The target is transcription elongation factor GreA from an unclassified Microgenomates group bacterium, possibly only one domain of it: MNHNVSIKLTVDGLLKLKDELQSLEEVKRPRAVDRLAQARSMGDLAENNDYIQAKEELGMMDGRISELKEIVARAEVVTTSVSSNGKVSIGSTVTVSVDGKKHEFYIVGEWEADPVNRKISHQSPLGQALIGKAVGEMVEFDAPVGKVKYKIVSVV
The binder is a 67-residue minibinder, and this is its starting sequence: GSAASARLLLQIDFSAYYKNRYRGLSFEEFIKKLIEYLRKFYPGYSRKSDEEIKEIILKLMEEAEKQ

Structure prediction before any mutation:
């Protein structure tokens, strides 16, 4: 295939990445350029650590800006929920039952995943096991504590 | 609730990634590998220090035990 594959994001995820890009381009990069200029004006020493660090910071920032631009340019906002086709997809909120206890997960794009906040990348092992499943389906997974079986009890 | 759910998510994904190569690890070694996993696969963790991530994990596990 090729690099034209779209990058799937929720609406909220895309907005957050766009905000980061704007902050980098409008606030943080100009500040980094100023720091570089100030470090250069203080001396032309080959061992100027302030200059080296400022140059390195700007380079890392430009790399992040380029990355965010590519993500935003290739972003495919996914708004489809389960109610339209009855199956788990990116953007779904999935509730599963494990040992009689319910667990709620949000299926999201890779770039917005956050396991502490129960945001599962659609490409993670658990995300992949959930994608395409419907209410009532059982899934089994091997874990350190043994086999984990869960039943999908709702998809919104 | 939510802490127990997040712990379950981490356990499943961690186990799938390491495929039992974590057998015999001490608690500290397990935490170290979990930090490595999070930093590698979750962009929001790539810029956090090991100490920050460890604190987040330990707090999550403590909260999950209360649920």
């Amino acid at each position: 295939m090729n690099h034209n594959v779209s990058i799937k994001l929720t609406v909220d995820g895309l907005l957050k990445l766009k905000d980061e890009l704007q902050s980098l381009e409008e606030v943080k990069r100009p500040r980094a350029v100023d720091r570089l200029a100030q470090a250069r004006s203080m001396g032309d020493l080959a061992e100027n650590n302030d200059y080296i660090q400022a140059k390195e910071e700007l380079g890392m920032m430009d790399g992040r800006i380029s990355e965010l631009k590519e993500i935003v340019a290739r972003a495919e906002v996914v708004t489809t929920s389960v109610s339209s086709n009855g199956k788990v997809s990116i953007g779904s909120t999935v509730t599963v039952s494990v040992d009689g206890k319910k667990h709620e997960f949000y299926i999201v794009g890779e770039w917005e995943a956050d396991p502490v906040n129960r945001k599962i990348s659609h490409q993670s092992p658990l995300g992949q096991a959930l994608i395409g499943k419907a209410v009532g389906e059982m899934v089994e997974f091997d874990a350190p504590v043994g086999k984990v079986k869960y039943k999908i009890v709702s998809v919104v | 609730g939510s802490a127990a759910s997040a712990r379950l998510l981490l356990q499943i994904d961690f186990s799938a990634y390491y495929k039992n190569r974590y057998r015999g690890l001490s608690f500290e070694e397990f935490i170290k590998k979990l930090i490595e996993y999070l930093r590698k696969f979750y962009p929001g963790y790539s810029r956090k220090s090991d100490e920050e991530i460890k604190e987040i994990i330990l707090k999550l596990m403590e909260e999950a035990e209360k649920q």

Where does the binder sit? On the target, strand residues His103, Phe105, Ile120 and Phe141 lie beside loop residues Ala113 to Arg118 and Ser124, with Pro125 and Leu126 next to them. This surface is largely nonpolar, with charge at Asp114 and Arg118. The binder covers it with its first helix, where Leu9 packs on Phe105, Pro115, Arg118 and Ile120, and Ile12 on Leu126 and Phe141. A loop adds Tyr42, Pro43 and Tyr45 around Trp111 to Pro115.

Structures and binding effects alike are computed here, and no experiment has tested them. Each mutant is built from the parent sequence, the best design so far, which is replaced only when a mutant is predicted to bind better.

Would the Leu8→Pro, Phe14→Leu mutant bind the target better or worse than the parent sequence? Far worse, by prediction. Leu8 of the binder packs on the target's Val98 and His103, while Phe14 has no steady contact. In the mutant, neither residue can be placed with confidence. A likely reason is that proline lacks the backbone hydrogen a helix uses for bonding, and position 8 is inside one.

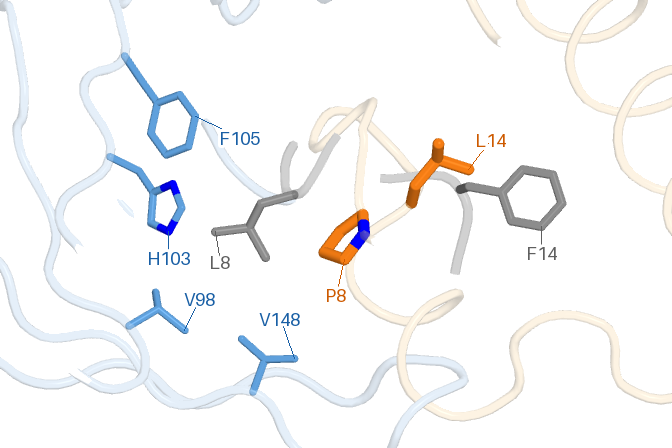
Leu8→Pro and Phe14→Leu near target residues Val98, His103, Phe105 and Val148, with the old side chains gray, the new ones orange and the target's residues blue. The close-ups each come from a single predicted structure, whose polar contacts are dashed; the description keeps to bonds found in a majority of the models.

How is binding affected by Leu8→Pro with Leu9→Ala? Negatively: the mutant is predicted to bind worse. Pro8 now packs on Val116 instead of Val98 and His103, and Ala9 only grazes Pro115 and Val116, where Leu9 had four partners. The binder shifts, and Ser5 loses its hydrogen bond to His103. The smaller side chain and the helix-unfriendly proline may both contribute; this mutant cannot separate them.

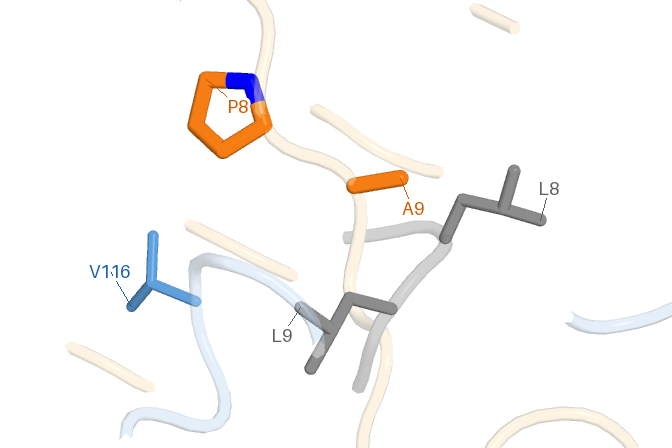
Leu8→Pro and Leu9→Ala near the target's Val116, with the old binder laid onto the new pose.

Characterise the binding outcome of Asp13→Glu plus Phe41→Tyr. Impaired binding is predicted. The side chain of Asp13 hydrogen-bonds to the backbone of Leu126; Glu13 instead packs on Ala143 and Pro144. Tyr41 gains contact with Ser124 and Pro125, but the whole pose moves, and Ser2 and Ser5 lose Arg118 and His103. The lost polar contacts probably outweigh the new packing, though either change could have caused the shift.

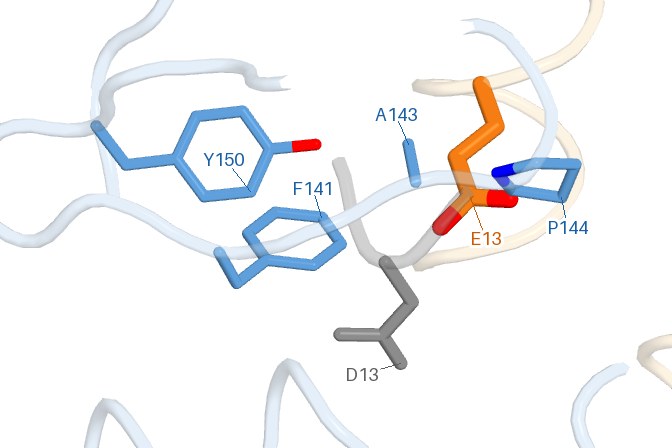
Asp13→Glu near target residues Phe141, Ala143, Pro144 and Tyr150, with the old binder laid onto the new pose.

What do Ile12→Gly and Phe14→Leu do to the strength of the complex? They are predicted to weaken it severely. Ile12 packs on Leu126 and Phe141, and Phe14 has no steady contact. Neither new residue gets a reliable position in the model. Glycine has no side chain to fill the space isoleucine leaves, which plausibly accounts for much of the loss.

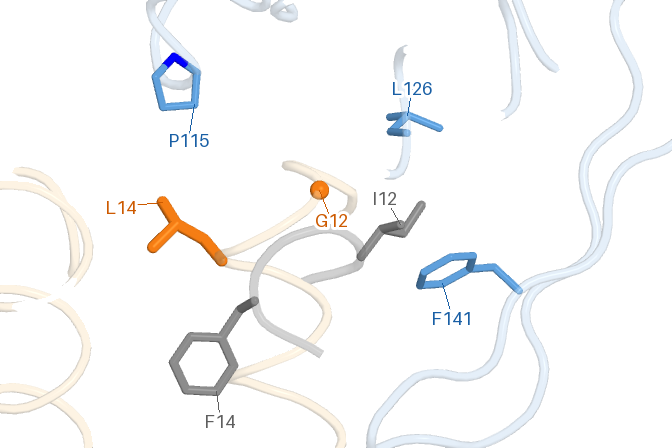
Ile12→Gly and Phe14→Leu near target residues Pro115, Leu126 and Phe141.

Do Leu9→Lys and Ser15→Asp leave the binder's affinity intact? No, affinity is predicted to drop sharply. Leu9 rests on Phe105, Pro115, Arg118 and Ile120, and Ser15 on Ala143; the model finds no dependable placement for their replacements. Lysine puts a positive charge into a mostly nonpolar patch that also holds Arg118, a likely source of trouble.

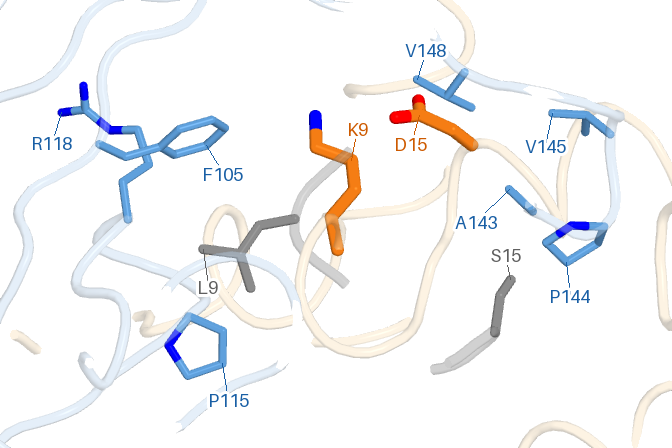
Leu9→Lys and Ser15→Asp near target residues Phe105, Pro115, Arg118, Ala143, Pro144, Val145 and Val148.

Characterise the effect of Leu9→Ala with Gly44→Lys on binding to the target. Favourable: binding is predicted to improve by a large margin, and both changes carry forward into a new parent sequence. Ala9 keeps only Phe105 of leucine's four partners. Gly44 had no steady contact, whereas Lys44 forms a salt bridge with Asp114. Tyr45 also packs on Asp114, and Ile56 on Val116. The new pairing of opposite charges may more than repay the lost packing, but the two changes were not tested apart.

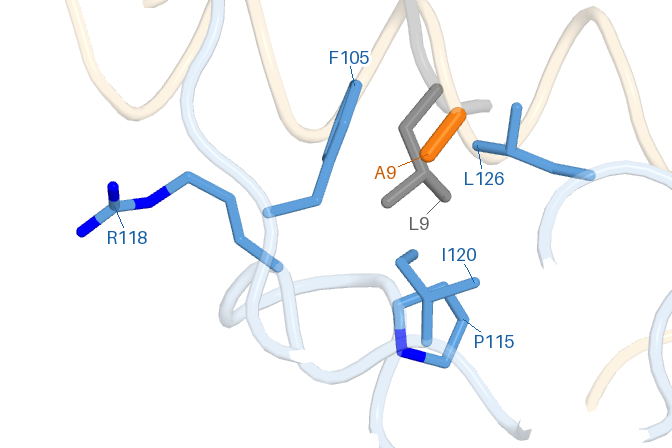
Leu9→Ala near target residues Phe105, Pro115, Arg118, Ile120 and Leu126.

Would the Ala6→Glu, Leu8→Ile mutant bind better or worse than this parent sequence? Far worse, the model predicts. Ala6 packs on Val116 and Leu8 on His103, and both contacts lack a trustworthy replacement. Leucine and isoleucine are similar in size and greasiness, so the charged, bulkier glutamate facing a valine is the likelier problem.

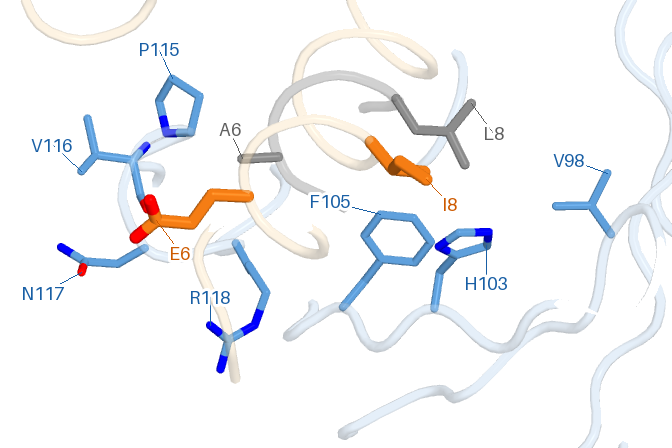
Ala6→Glu and Leu8→Ile near target residues Val98, His103, Phe105, Pro115, Val116, Asn117 and Arg118.

How is binding affected by Leu8→Pro and Tyr18→Phe? Very negatively, by prediction. Pro8 trades His103 for Arg118, while residue 18 has no steady contact before or after. The binder moves, and Ser5 loses its hydrogen bond to His103, despite new packing by Phe14, Phe30 and Tyr37. Proline's poor fit within a helix is again a reasonable suspect.

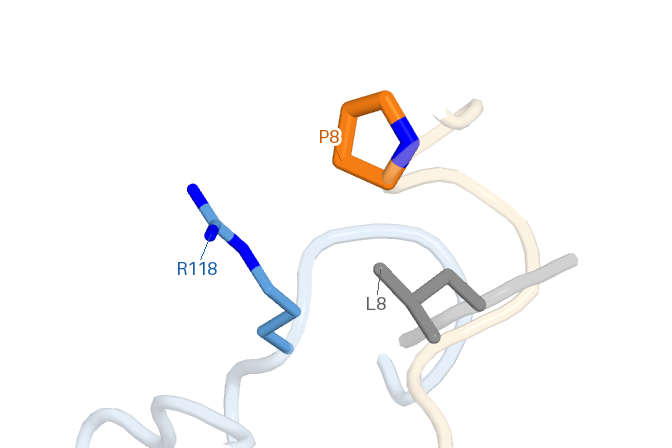
Leu8→Pro near the target's Arg118, with the old binder laid onto the new pose.

Characterise the binding outcome of Ile12→Gly plus Phe41→Tyr. Strongly impaired binding is predicted. In this parent Ile12 packs on Leu126, Phe141 and Tyr150; Gly12 only brushes Ala143, Val148 and Tyr150. Tyr41 gains Ser124 and Pro125, but the pose slides, and Asp13 and Ala16 lose Pro125. The missing isoleucine side chain probably costs more than the tyrosine supplies.

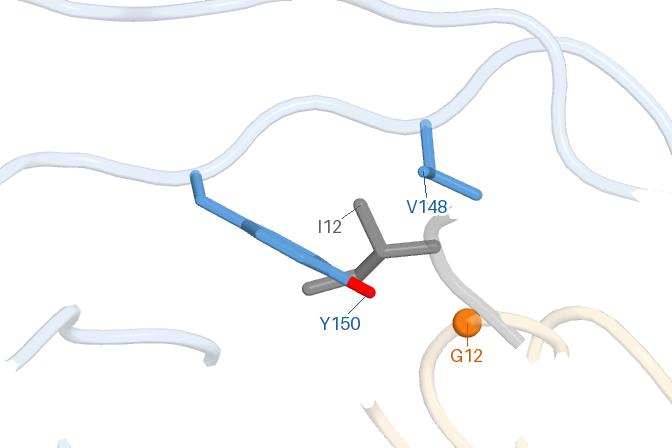
Ile12→Gly near target residues Val148 and Tyr150, with the old binder laid onto the new pose.

What do Leu8→Val, Asp13→Glu and Tyr37→Phe do to the strength of the complex? They are predicted to strengthen it, and all three pass into the new parent sequence. Val8 keeps His103. Glu13 keeps its side-chain hydrogen bonds to Ser124 and the backbone of Leu126, and packs on Leu126 rather than Pro125. Phe37 packs on Pro125, where Tyr37 had no steady contact. Losing the polar hydroxyl may suit that nonpolar neighbour, but credit cannot be divided among the three.

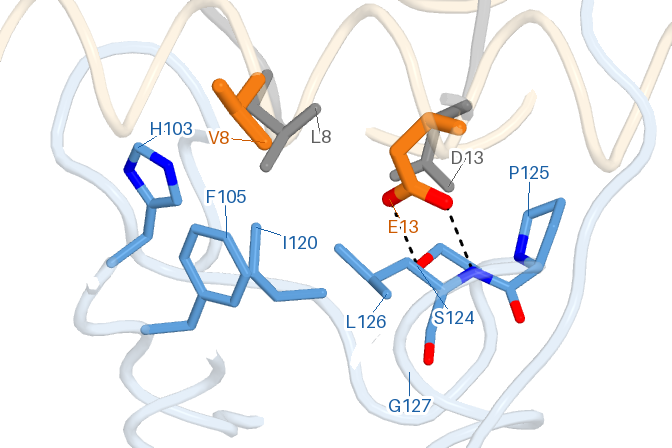
Leu8→Val and Asp13→Glu near target residues His103, Phe105, Ile120, Ser124, Pro125, Leu126 and Gly127.

Do Ala6→Val, Phe37→Lys and Phe41→Leu leave the affinity intact? No, a large drop is predicted. Ala6 packs on Val116, Phe37 on Pro125, and Phe41 on Ser124 and Pro125. None of the three new residues is placed convincingly. Removing two aromatic rings from around Pro125, one in favour of a charge, is a plausible cause.

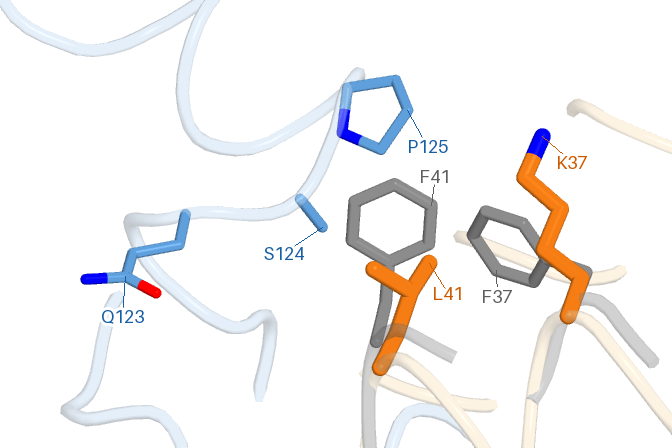
Phe37→Lys and Phe41→Leu near target residues Gln123, Ser124 and Pro125.

Characterise the effect of Ser2→His, Tyr42→Trp and Tyr45→Asn on binding to the target. Unfavourable: binding is predicted to suffer badly. Ser2 packs on Arg118. Tyr42 touches six residues from Ala113 to Ser124, and its side chain hydrogen-bonds to the backbone of Ser121; Tyr45 hydrogen-bonds to Asp114. The replacements have no well-defined positions. Both tyrosine hydroxyls are gone, which may matter here.

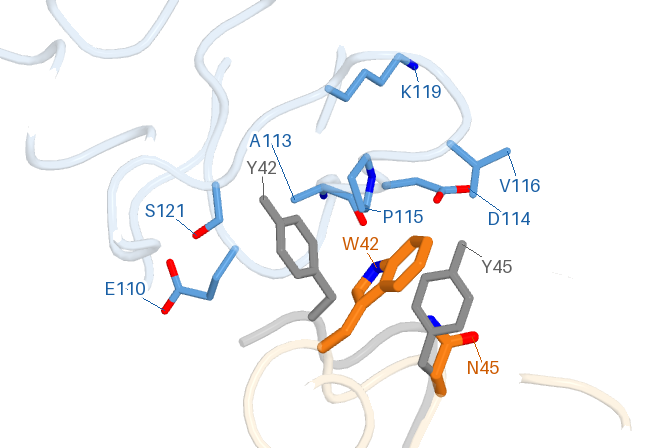
Tyr42→Trp and Tyr45→Asn near target residues Glu110, Ala113, Asp114, Pro115, Val116, Lys119 and Ser121.

Would the Ser2→Leu, Glu13→Thr, Phe41→Ile mutant bind better or worse than the parent sequence? Much worse, according to the prediction. Ser2 meets Arg118, Glu13 hydrogen-bonds to Ser124 and the backbone of Leu126, and Phe41 packs on Ser124 and Pro125. The model cannot settle the new side chains. Threonine is shorter than glutamate and uncharged, so it may fail to keep those polar contacts.

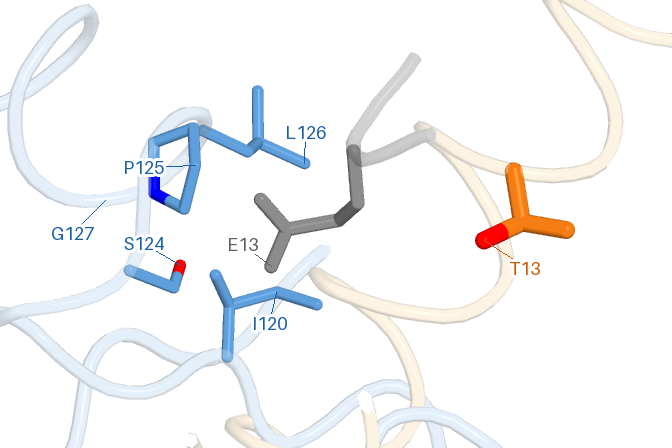
Glu13→Thr near target residues Ile120, Ser124, Pro125, Leu126 and Gly127.

How is binding affected by Ala9→Lys, Leu38→Tyr and Pro43→Asn? Very negatively, by prediction. Ala9 packs on Phe105, Leu38 on Pro115, and Pro43 on Glu110 and Trp111, and no replacement has a reliable pose. A long, charged lysine beside Phe105 is a likely fault, though the other two changes may share the blame.

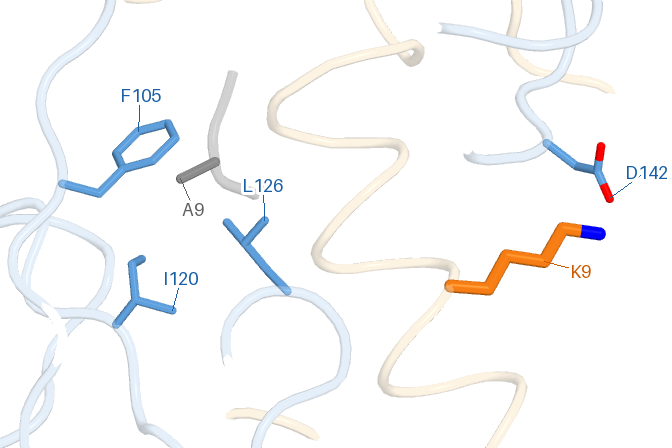
Ala9→Lys near target residues Phe105, Ile120, Leu126 and Asp142.

Characterise the binding outcome of Ser2→Asn plus Glu13→Asp. Impaired binding is predicted, though less severely than in the previous mutant. Asn2 keeps its packing on Arg118 and adds a hydrogen bond to it; Asp13 keeps every listed contact of Glu13. The only other difference is the binder's Arg47 coming near the target's Arg64, a like charge. That might hurt, but the contacts do not really explain the loss.

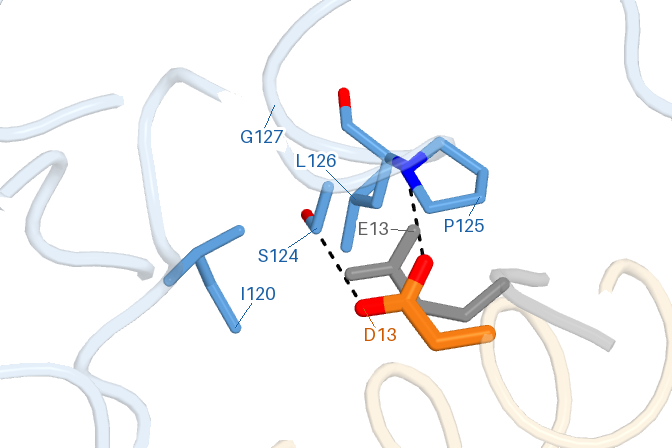
Glu13→Asp near target residues Ile120, Ser124, Pro125, Leu126 and Gly127.

What do Glu13→Val, Tyr22→Met and Lys44→Arg do to the strength of the complex? They are predicted to weaken it greatly. Glu13 holds Ser124 and Leu126, Tyr22 packs on Ala143 and Pro144, and Lys44 pairs with Asp114. All three substitutes lack a credible placement. Arginine keeps the positive charge, so valine's inability to form side-chain hydrogen bonds is the more obvious suspect.

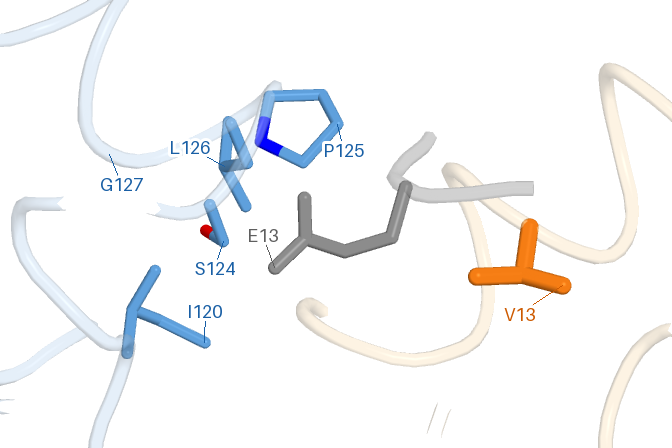
Glu13→Val near target residues Ile120, Ser124, Pro125, Leu126 and Gly127.

Do Phe37→Asn and Tyr42→Lys leave the affinity intact? No, affinity is predicted to fall steeply. Phe37 packs on Pro125, and Tyr42 spans Ala113 to Ser124 while bonding to the backbone of Ser121. Neither new residue is modelled with confidence. Both changes remove an aromatic ring from a contact surface, which probably leaves it poorly covered.

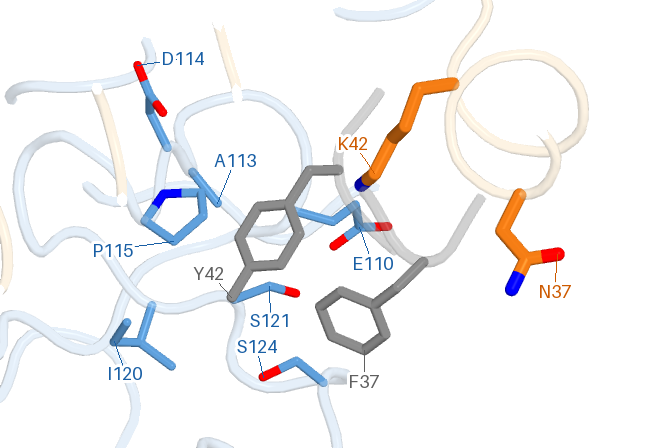
Phe37→Asn and Tyr42→Lys near target residues Glu110, Ala113, Asp114, Pro115, Ile120, Ser121 and Ser124.

Which sequence comes out best? The one carrying Leu8→Val, Leu9→Ala, Asp13→Glu, Tyr37→Phe and Gly44→Lys, predicted to bind far better than the start: GSAASARVALQIEFSAYYKNRYRGLSFEEFIKKLIEFLRKFYPKYSRKSDEEIKEIILKLMEEAEKQ

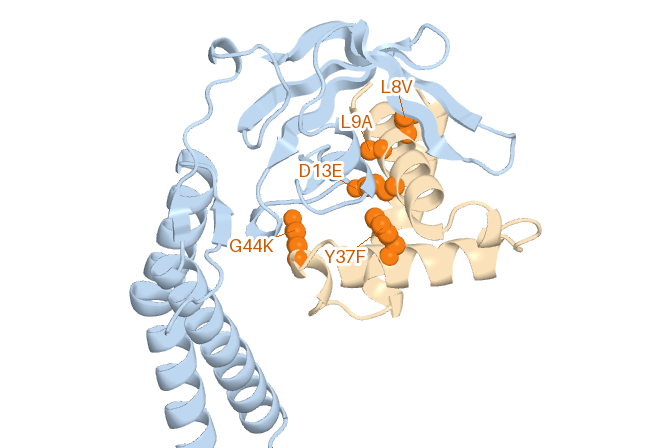
The whole final complex, with the target pale blue, the binder pale orange and the side chains that differ from the start shown as orange spheres.

What, then, does this target want from a binder? The predictions favor a first helix with small or nonpolar residues facing the target: alanine at 6 and 9, valine at 8 and isoleucine at 12. Proline at 8, glycine at 12 and lysine at 9 each appear only in losing mutants, always with a partner change. Position 13 seems to want an acidic side chain reaching Ser124 and Leu126. Glutamate is in the best design, yet it also appeared in a losing mutant, so its surroundings matter.

Around Pro125, phenylalanine at 37 and 41 is favored, and the polar or aliphatic replacements tried in the latest parent all came with losses. In the loop, Tyr42 and Tyr45 combine a ring with a hydroxyl, and Lys44 answers the charge of Asp114. Because every mutant combined changes, these are leads to test one at a time, not settled rules.